Student: What surface does this 64-residue minibinder cover on its target, a bacterial NIPSNAP domain-containing protein?

The target sequence: MGKLMSGPIVEIRDYTIEAEWLEAYRQWAEEIAAPWLKANLDVIDFWMDCGIDADVGGSAPNVSPNGQPNVCWIIRWASKEDRDKGFAAFGSSPEWQAIWAQHPNANAYLHMNARFMEAVG

The starting binder: MSIFEKLYADVKALGYAEAFLEAIAEYIYHLETTEDEEEKKHYENLLQSMQKFAENAEKGEIWV

Backbone model:
């Protein structure tokens, strides 16, 4: 039985793109993908690694052999249900299919993580 | 029939956008005619990306 709450959430998507392909991904994201996503979804923003080393700490840090994420984008959703419908809808759109036709290398995603969180307060 | 020609036929039957189909056909043409190994790798990566997109989409998964 899942959570019944349908309040507002954010979806935080972190990717680790293989270093060899990161610049090609940056160009695709900057020139076409991120602008389209910002225009069609309630995107807070889309960020990529800027060359500053990650600061990893804690009493039991979990460090990936693939390093830390080098792409992050965050989407606002009115509910998890709206997210599931919205994600399915944009993925099948002819515009997104055309954008993906220019994607440099789908094998470059070393790790992908999506977290769903609600505001505190 | 190559794996990429099969990709074209499969996504066409599923009704994918014309721009997606045209890109597959263009990339197959370049992959088959280029003499440059870096260019061949480039078009092969593009086609593999389109193949992965279609595979994920049919499972209800979207990569960005």
């Amino acid at each position: 039985m899942g959570k019944l709450m349908s309040g507002p959430i954010v979806e935080i998507r972190d990717y680790t793109i293989e270093a060899e392909w990161l610049e090609a991904y940056r160009q695709w994201a900057e020139e076409i993908a991120a602008p389209w996503l910002k225009a069609n979804l309630d995107v807070i923003d889309f960020w990529m690694d800027c060359g500053i080393d990650a600061d990893v700490g804690g009493s039991a840090p979990n460090v990936s052999p693939n390093g830390q994420p080098n792409v992050c984008w965050i989407i606002r959703w009115a509910s998890k249900e709206d997210r599931d419908k919205g994600f399915a809808a944009f993925g099948s759109s002819p515009e997104w299919q055309a954008i993906w036709a220019q994607h440099p290398n789908a094998n470059a995603y070393l790790h992908m993580n999506a977290r769903f969180m609600e505001a505190v307060g | 029939m190559s794996i990429f020609e099969k990709l074209y036929a499969d996504v066409k039957a599923l009704g994918y956008a014309e721009a997606f189909l045209e890109a597959i056909a263009e990339y197959i043409y370049h992959l088959e005619t280029t003499e440059d190994e870096e260019e061949k790798k480039h078009y092969e990566n593009l086609l593999q990306s389109m193949q992965k997109f279609a595979e994920n989409a049919e499972k209800g998964e979207i990569w960005v």

Tutor: It lies along the target's helical stretch around Gln97 and Trp100, and the following loop with Asn105 and Ala106. Its tail reaches an aromatic patch that includes the target's Tyr15, Trp73, Phe87 and Phe90. All structures and binding effects here are predictions, with none drawn from measurement.

Student: What does the binder mutation Y16E do?

Tutor: It is predicted to weaken binding greatly. The binder's Tyr16 rests against target Gln97 from a loop, and with glutamate no reliable complex emerges. A short, charged side chain probably cannot replace the ring's broad face. The starting sequence remains the working design.

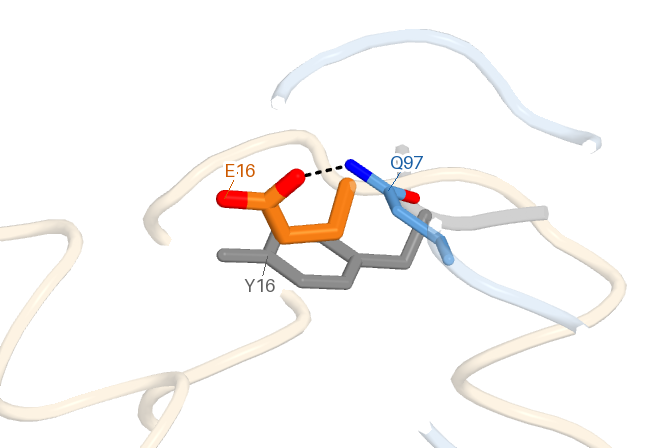
Y16E beside target Gln97, with the old side chain gray, the new one orange and the target's residues blue. In every panel, a dashed line is a polar contact in that particular model; the text goes by what most predictions agree on, which may be fewer bonds.

Student: How about A17L with F53Y?

Tutor: Computed binding drops sharply. The binder's Ala17 touches target Pro94 and Gln97, hydrogen bonding to the latter through its backbone, while Phe53 in helix 3 meets target Trp96, Gln97 and Trp100. The variant's placement is uncertain. Leucine may crowd the loop, or the added hydroxyl may be costly to bury.

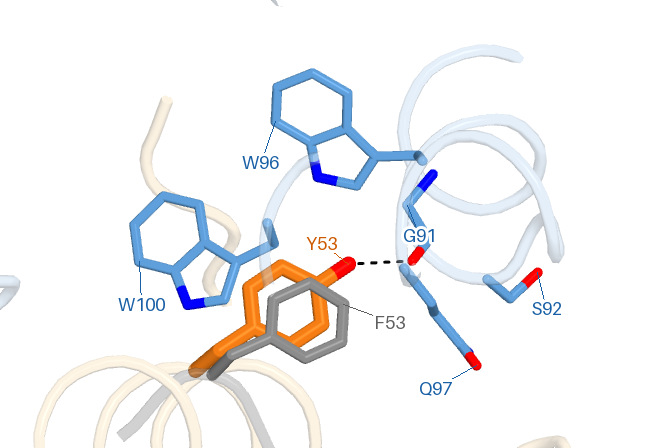
F53Y near target Trp96, Gln97 and Trp100.

Student: And S49F, also in helix 3?

Tutor: That is expected to hurt badly. The binder's Ser49 hydrogen bonds to the backbone of target Asn105 and Ala106, and through its own backbone to Trp100. The variant has no dependable bound arrangement. Phenylalanine lacks the hydroxyl and is probably too bulky so close to the target's loop.

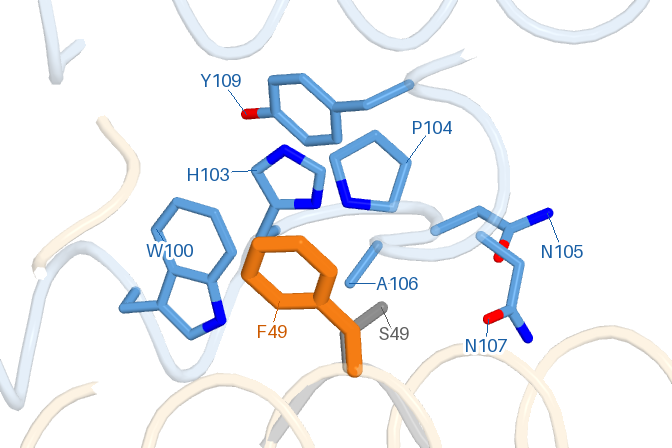
S49F, laid onto the earlier design's pose, near target Trp100, Asn105 and Ala106.

Student: What happens with A57F?

Tutor: Computed binding goes up. Ala57, late in the binder's helix 3, has no lasting partner, whereas phenylalanine reaches target Gly91 and Ser92. Such small residues plausibly leave a flat surface for a ring. Elsewhere, binder Leu46 gains contact with target Gln102, while Ser49 eases off target Asn105 and Trp63 off target Trp100. This variant becomes the working design.

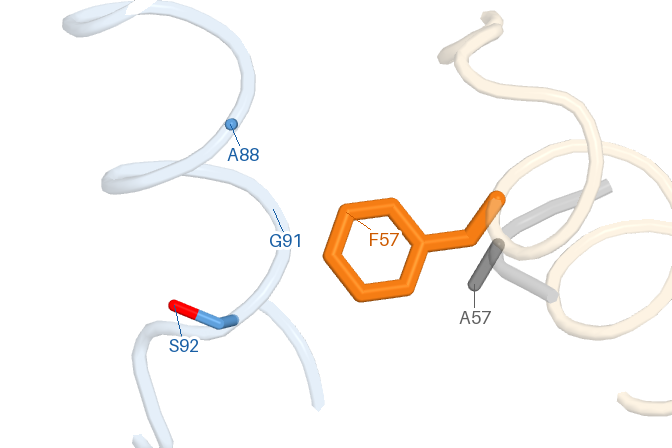
A57F beside target Ala88, Gly91 and Ser92.

Student: What about V64M, at the tip of the tail?

Tutor: It is predicted to weaken binding substantially. The binder's Val64 nestles against target Tyr15, Trp73 and Trp96. Methionine keeps both tryptophans and adds Leu37, Phe87 and Phe90, but loses Tyr15, including a backbone hydrogen bond. Compact valine may seat the chain end better, so touching more residues need not help.

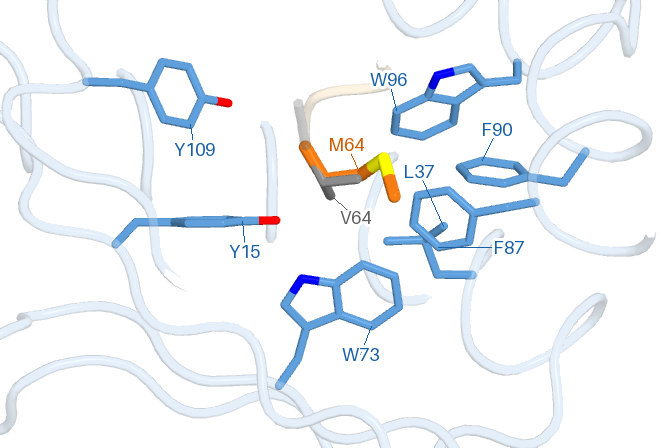
V64M among target Tyr15, Leu37, Trp73, Phe87, Phe90 and Trp96.

Student: Suppose A17R and F57M come together?

Tutor: The pair is expected to hurt a great deal, leaving the binder without a well-defined position. Arginine puts bulk and charge where alanine fits against target Pro94 and Gln97, and methionine removes the ring over target Gly91 and Ser92. Either could be responsible.

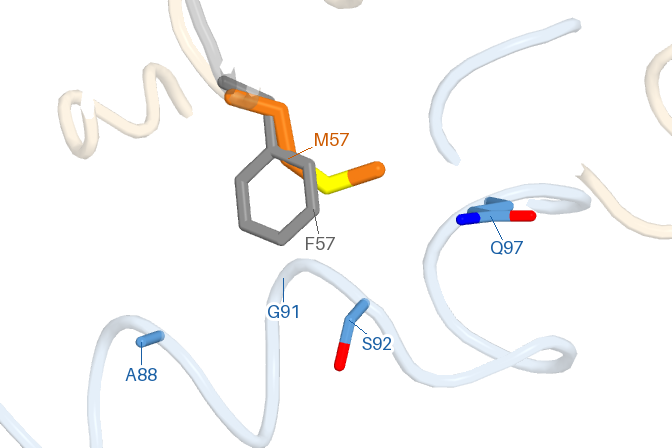
F57M near target Ala88, Gly91, Ser92 and Gln97.

Student: How does M50V fare?

Tutor: Computed binding is about unchanged. Both side chains touch target Ala101 from helix 3, suggesting that methionine's length is dispensable. Binder Phe20 gains target Ala101 and Ser49 gains target His103, while Tyr16 loses target Gln97. The working design keeps Met50.

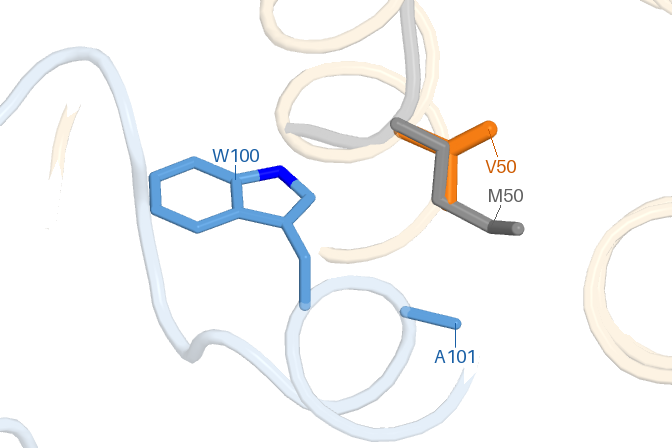
M50V beside target Trp100 and Ala101.

Student: And N45Y?

Tutor: This mutation is predicted to strengthen binding. Asn45, in the binder's helix 3, touches only target Trp21. Tyrosine keeps that contact and extends to Asn105, so its ring probably bridges the tryptophan and the target's loop. Tyr45 joins Phe57 in the working design.

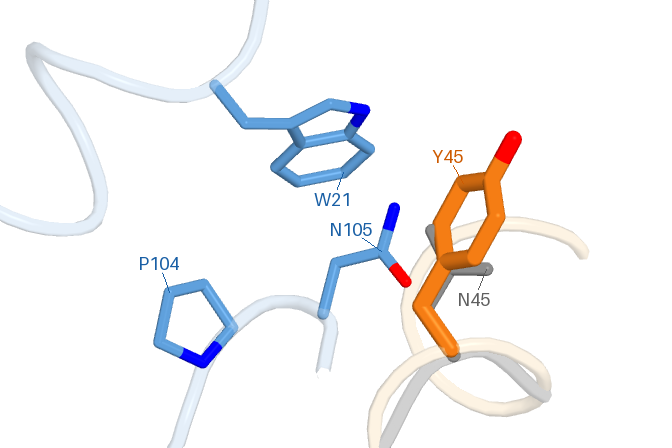
N45Y near target Trp21, Pro104 and Asn105.

Student: What does I62K do in the tail?

Tutor: Computed binding falls steeply. The binder's Ile62 lies against target Phe87, Phe90 and Gly91, with a backbone hydrogen bond to Arg13. The lysine variant cannot be placed reliably. A positive charge likely suits neither those oily rings nor the nearby arginine.

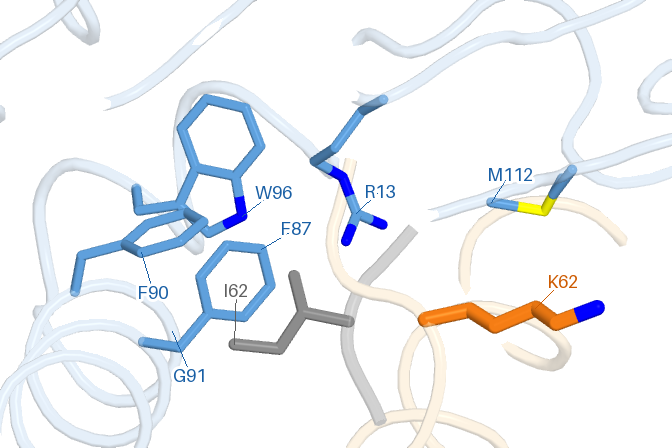
I62K among target Arg13, Phe87, Phe90 and Gly91.

Student: What of F20Y combined with F53L?

Tutor: Together they are predicted to weaken binding severely, and no convincing complex results. Phe20, in the binder's helix 2, leans on target Gln97, which Phe53 also contacts. Leucine may cover target Trp96 and Trp100 less well than a ring, but the new hydroxyl at position 20 could also matter.

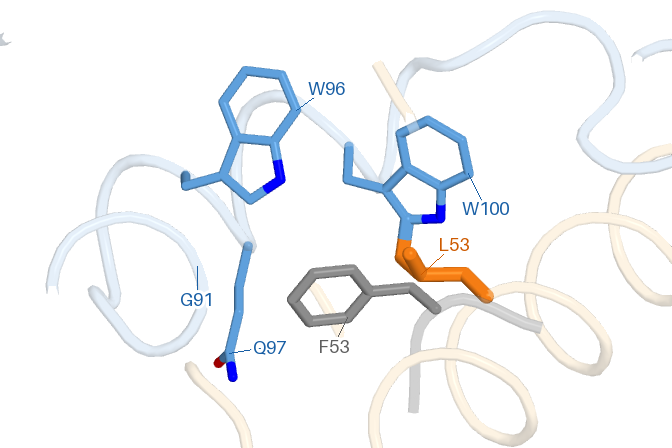
F53L near target Trp96, Gln97 and Trp100.

Student: And Y16Q with V64M?

Tutor: They are expected to hurt heavily. The binder gives up its tyrosine against target Gln97 and its valine against target Tyr15, Trp73 and Trp96, and where it sits becomes unclear. V64M was already unfavorable alone and might suffice, so glutamine's own effect is unknown.

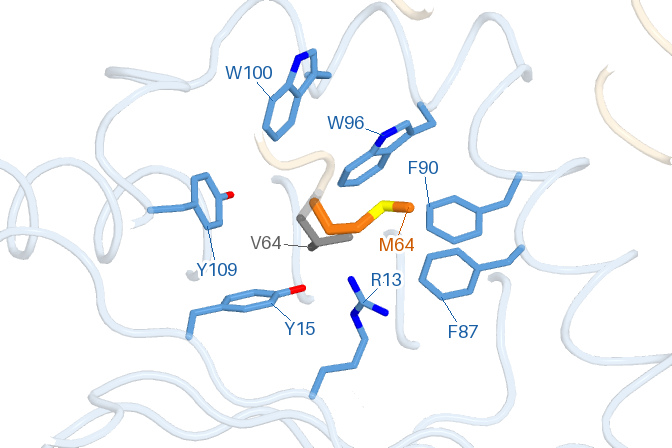
V64M near target Tyr15, Phe87, Phe90, Trp96 and Tyr109.

Student: What comes of H42K with K52I?

Tutor: This pair is expected to help. Both lie in helix 3, where position 42 has no persistent target contact before or after. Lys52 touches target Ala106, and isoleucine reaches Asn107 as well. A branched, nonpolar side chain may fit that loop better, though neither mutation is tested alone. Both enter the working design.

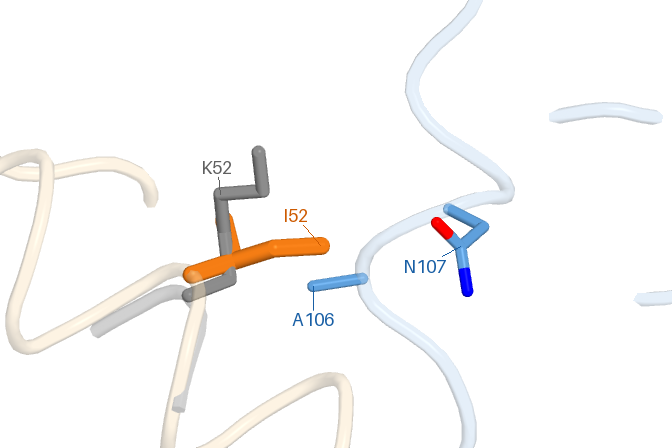
K52I beside target Ala106 and Asn107.

Student: How does Y45Q compare?

Tutor: Computed binding goes down a long way. Glutamine still touches target Trp21 but loses Asn105, and binder Ile52 loses target Asn107. Like the original asparagine, this amide fails to span the site, which supports a role for the ring.

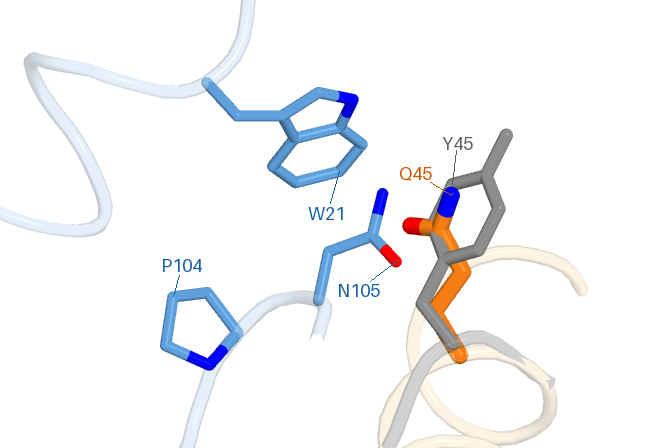
Y45Q near target Trp21, Pro104 and Asn105.

Student: What about F20Q and F53H together?

Tutor: They are predicted to weaken binding markedly, with no trustworthy bound structure. Both phenylalanines around target Gln97 become more polar, and histidine probably makes a poorer neighbor for target Trp96 and Trp100. The two effects cannot be separated.

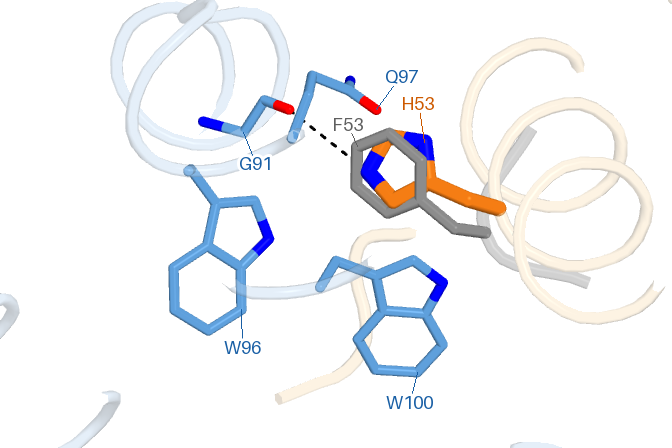
F53H near target Trp96, Gln97 and Trp100.

Student: And I62V?

Tutor: Predicted binding holds roughly level. Valine still meets target Phe87, Phe90 and Gly91. The backbone hydrogen bond to target Arg13 disappears, while binder Trp63 regains target Trp100. A slightly smaller branched side chain seems adequate, but the working design retains Ile62.

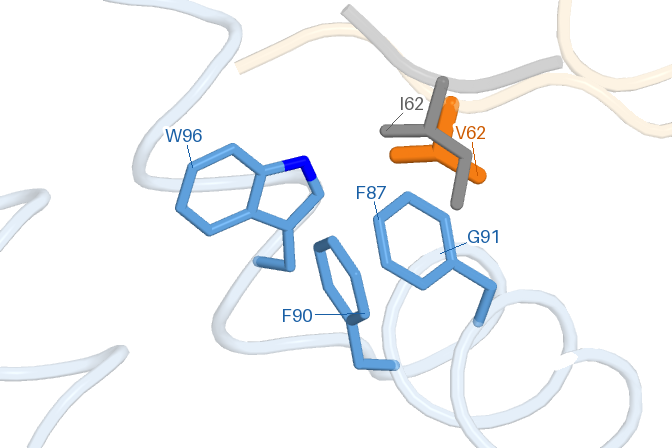
I62V among target Phe87, Phe90, Gly91 and Trp96.

Student: What does I62A do?

Tutor: It is expected to hurt greatly. Alanine preserves the backbone bond to target Arg13 and the contact with Phe87, but loses Phe90 and Gly91. Set beside valine, this suggests that filling the nonpolar patch matters more than that hydrogen bond.

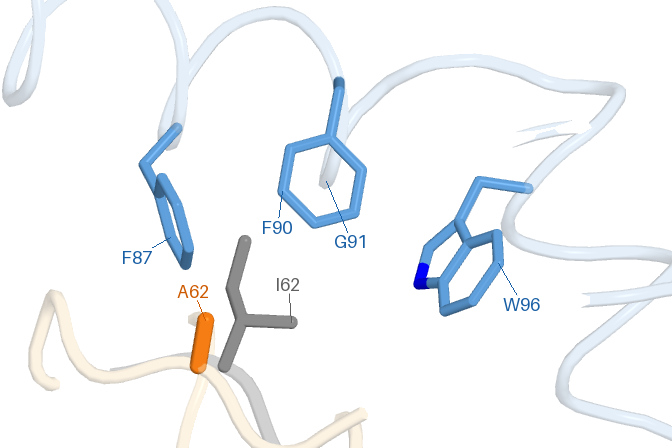
I62A among target Phe87, Phe90, Gly91 and Trp96.

Student: Which design comes out best overall?

Tutor: The one carrying H42K, N45Y, K52I and A57F. It is predicted to bind far better than the start, and its interface is modelled with confidence.

Its sequence: MSIFEKLYADVKALGYAEAFLEAIAEYIYHLETTEDEEEKKKYEYLLQSMQIFAENFEKGEIWV

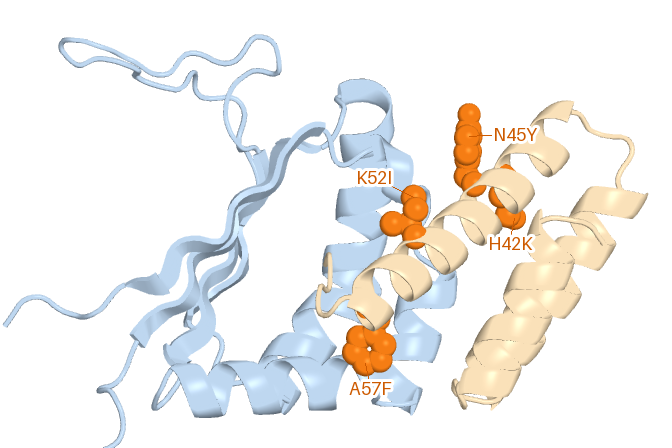
The whole final complex, with the target pale blue, the binder pale orange and the side chains that differ from the start as orange spheres.

Student: So what does this target want from a binder?

Tutor: The predictions favor aromatic rings along the binder's helix 3: Tyr45 spanning target Trp21 and Asn105, and Phe57 over target Gly91 and Ser92. Ile52 beside target Ala106 and Asn107 is favored in company with Lys42. Position 49 does better with small, hydrogen-bonding serine than with phenylalanine, while position 50 accepts methionine or valine.

In the tail, they favor branched, nonpolar side chains: isoleucine or valine at 62 against target Phe87 and Phe90, and valine at 64 against target Tyr15. Around target Gln97, they favor keeping the binder's Tyr16, Ala17, Phe20 and Phe53, although the evidence for the last three comes only from paired mutations.

They argue against glutamate at 16, an amide at 45, bulk at 49, lysine or alanine at 62, and methionine at 64. Added bulk appears useful where it reaches uncovered target surface while preserving that residue's existing fit.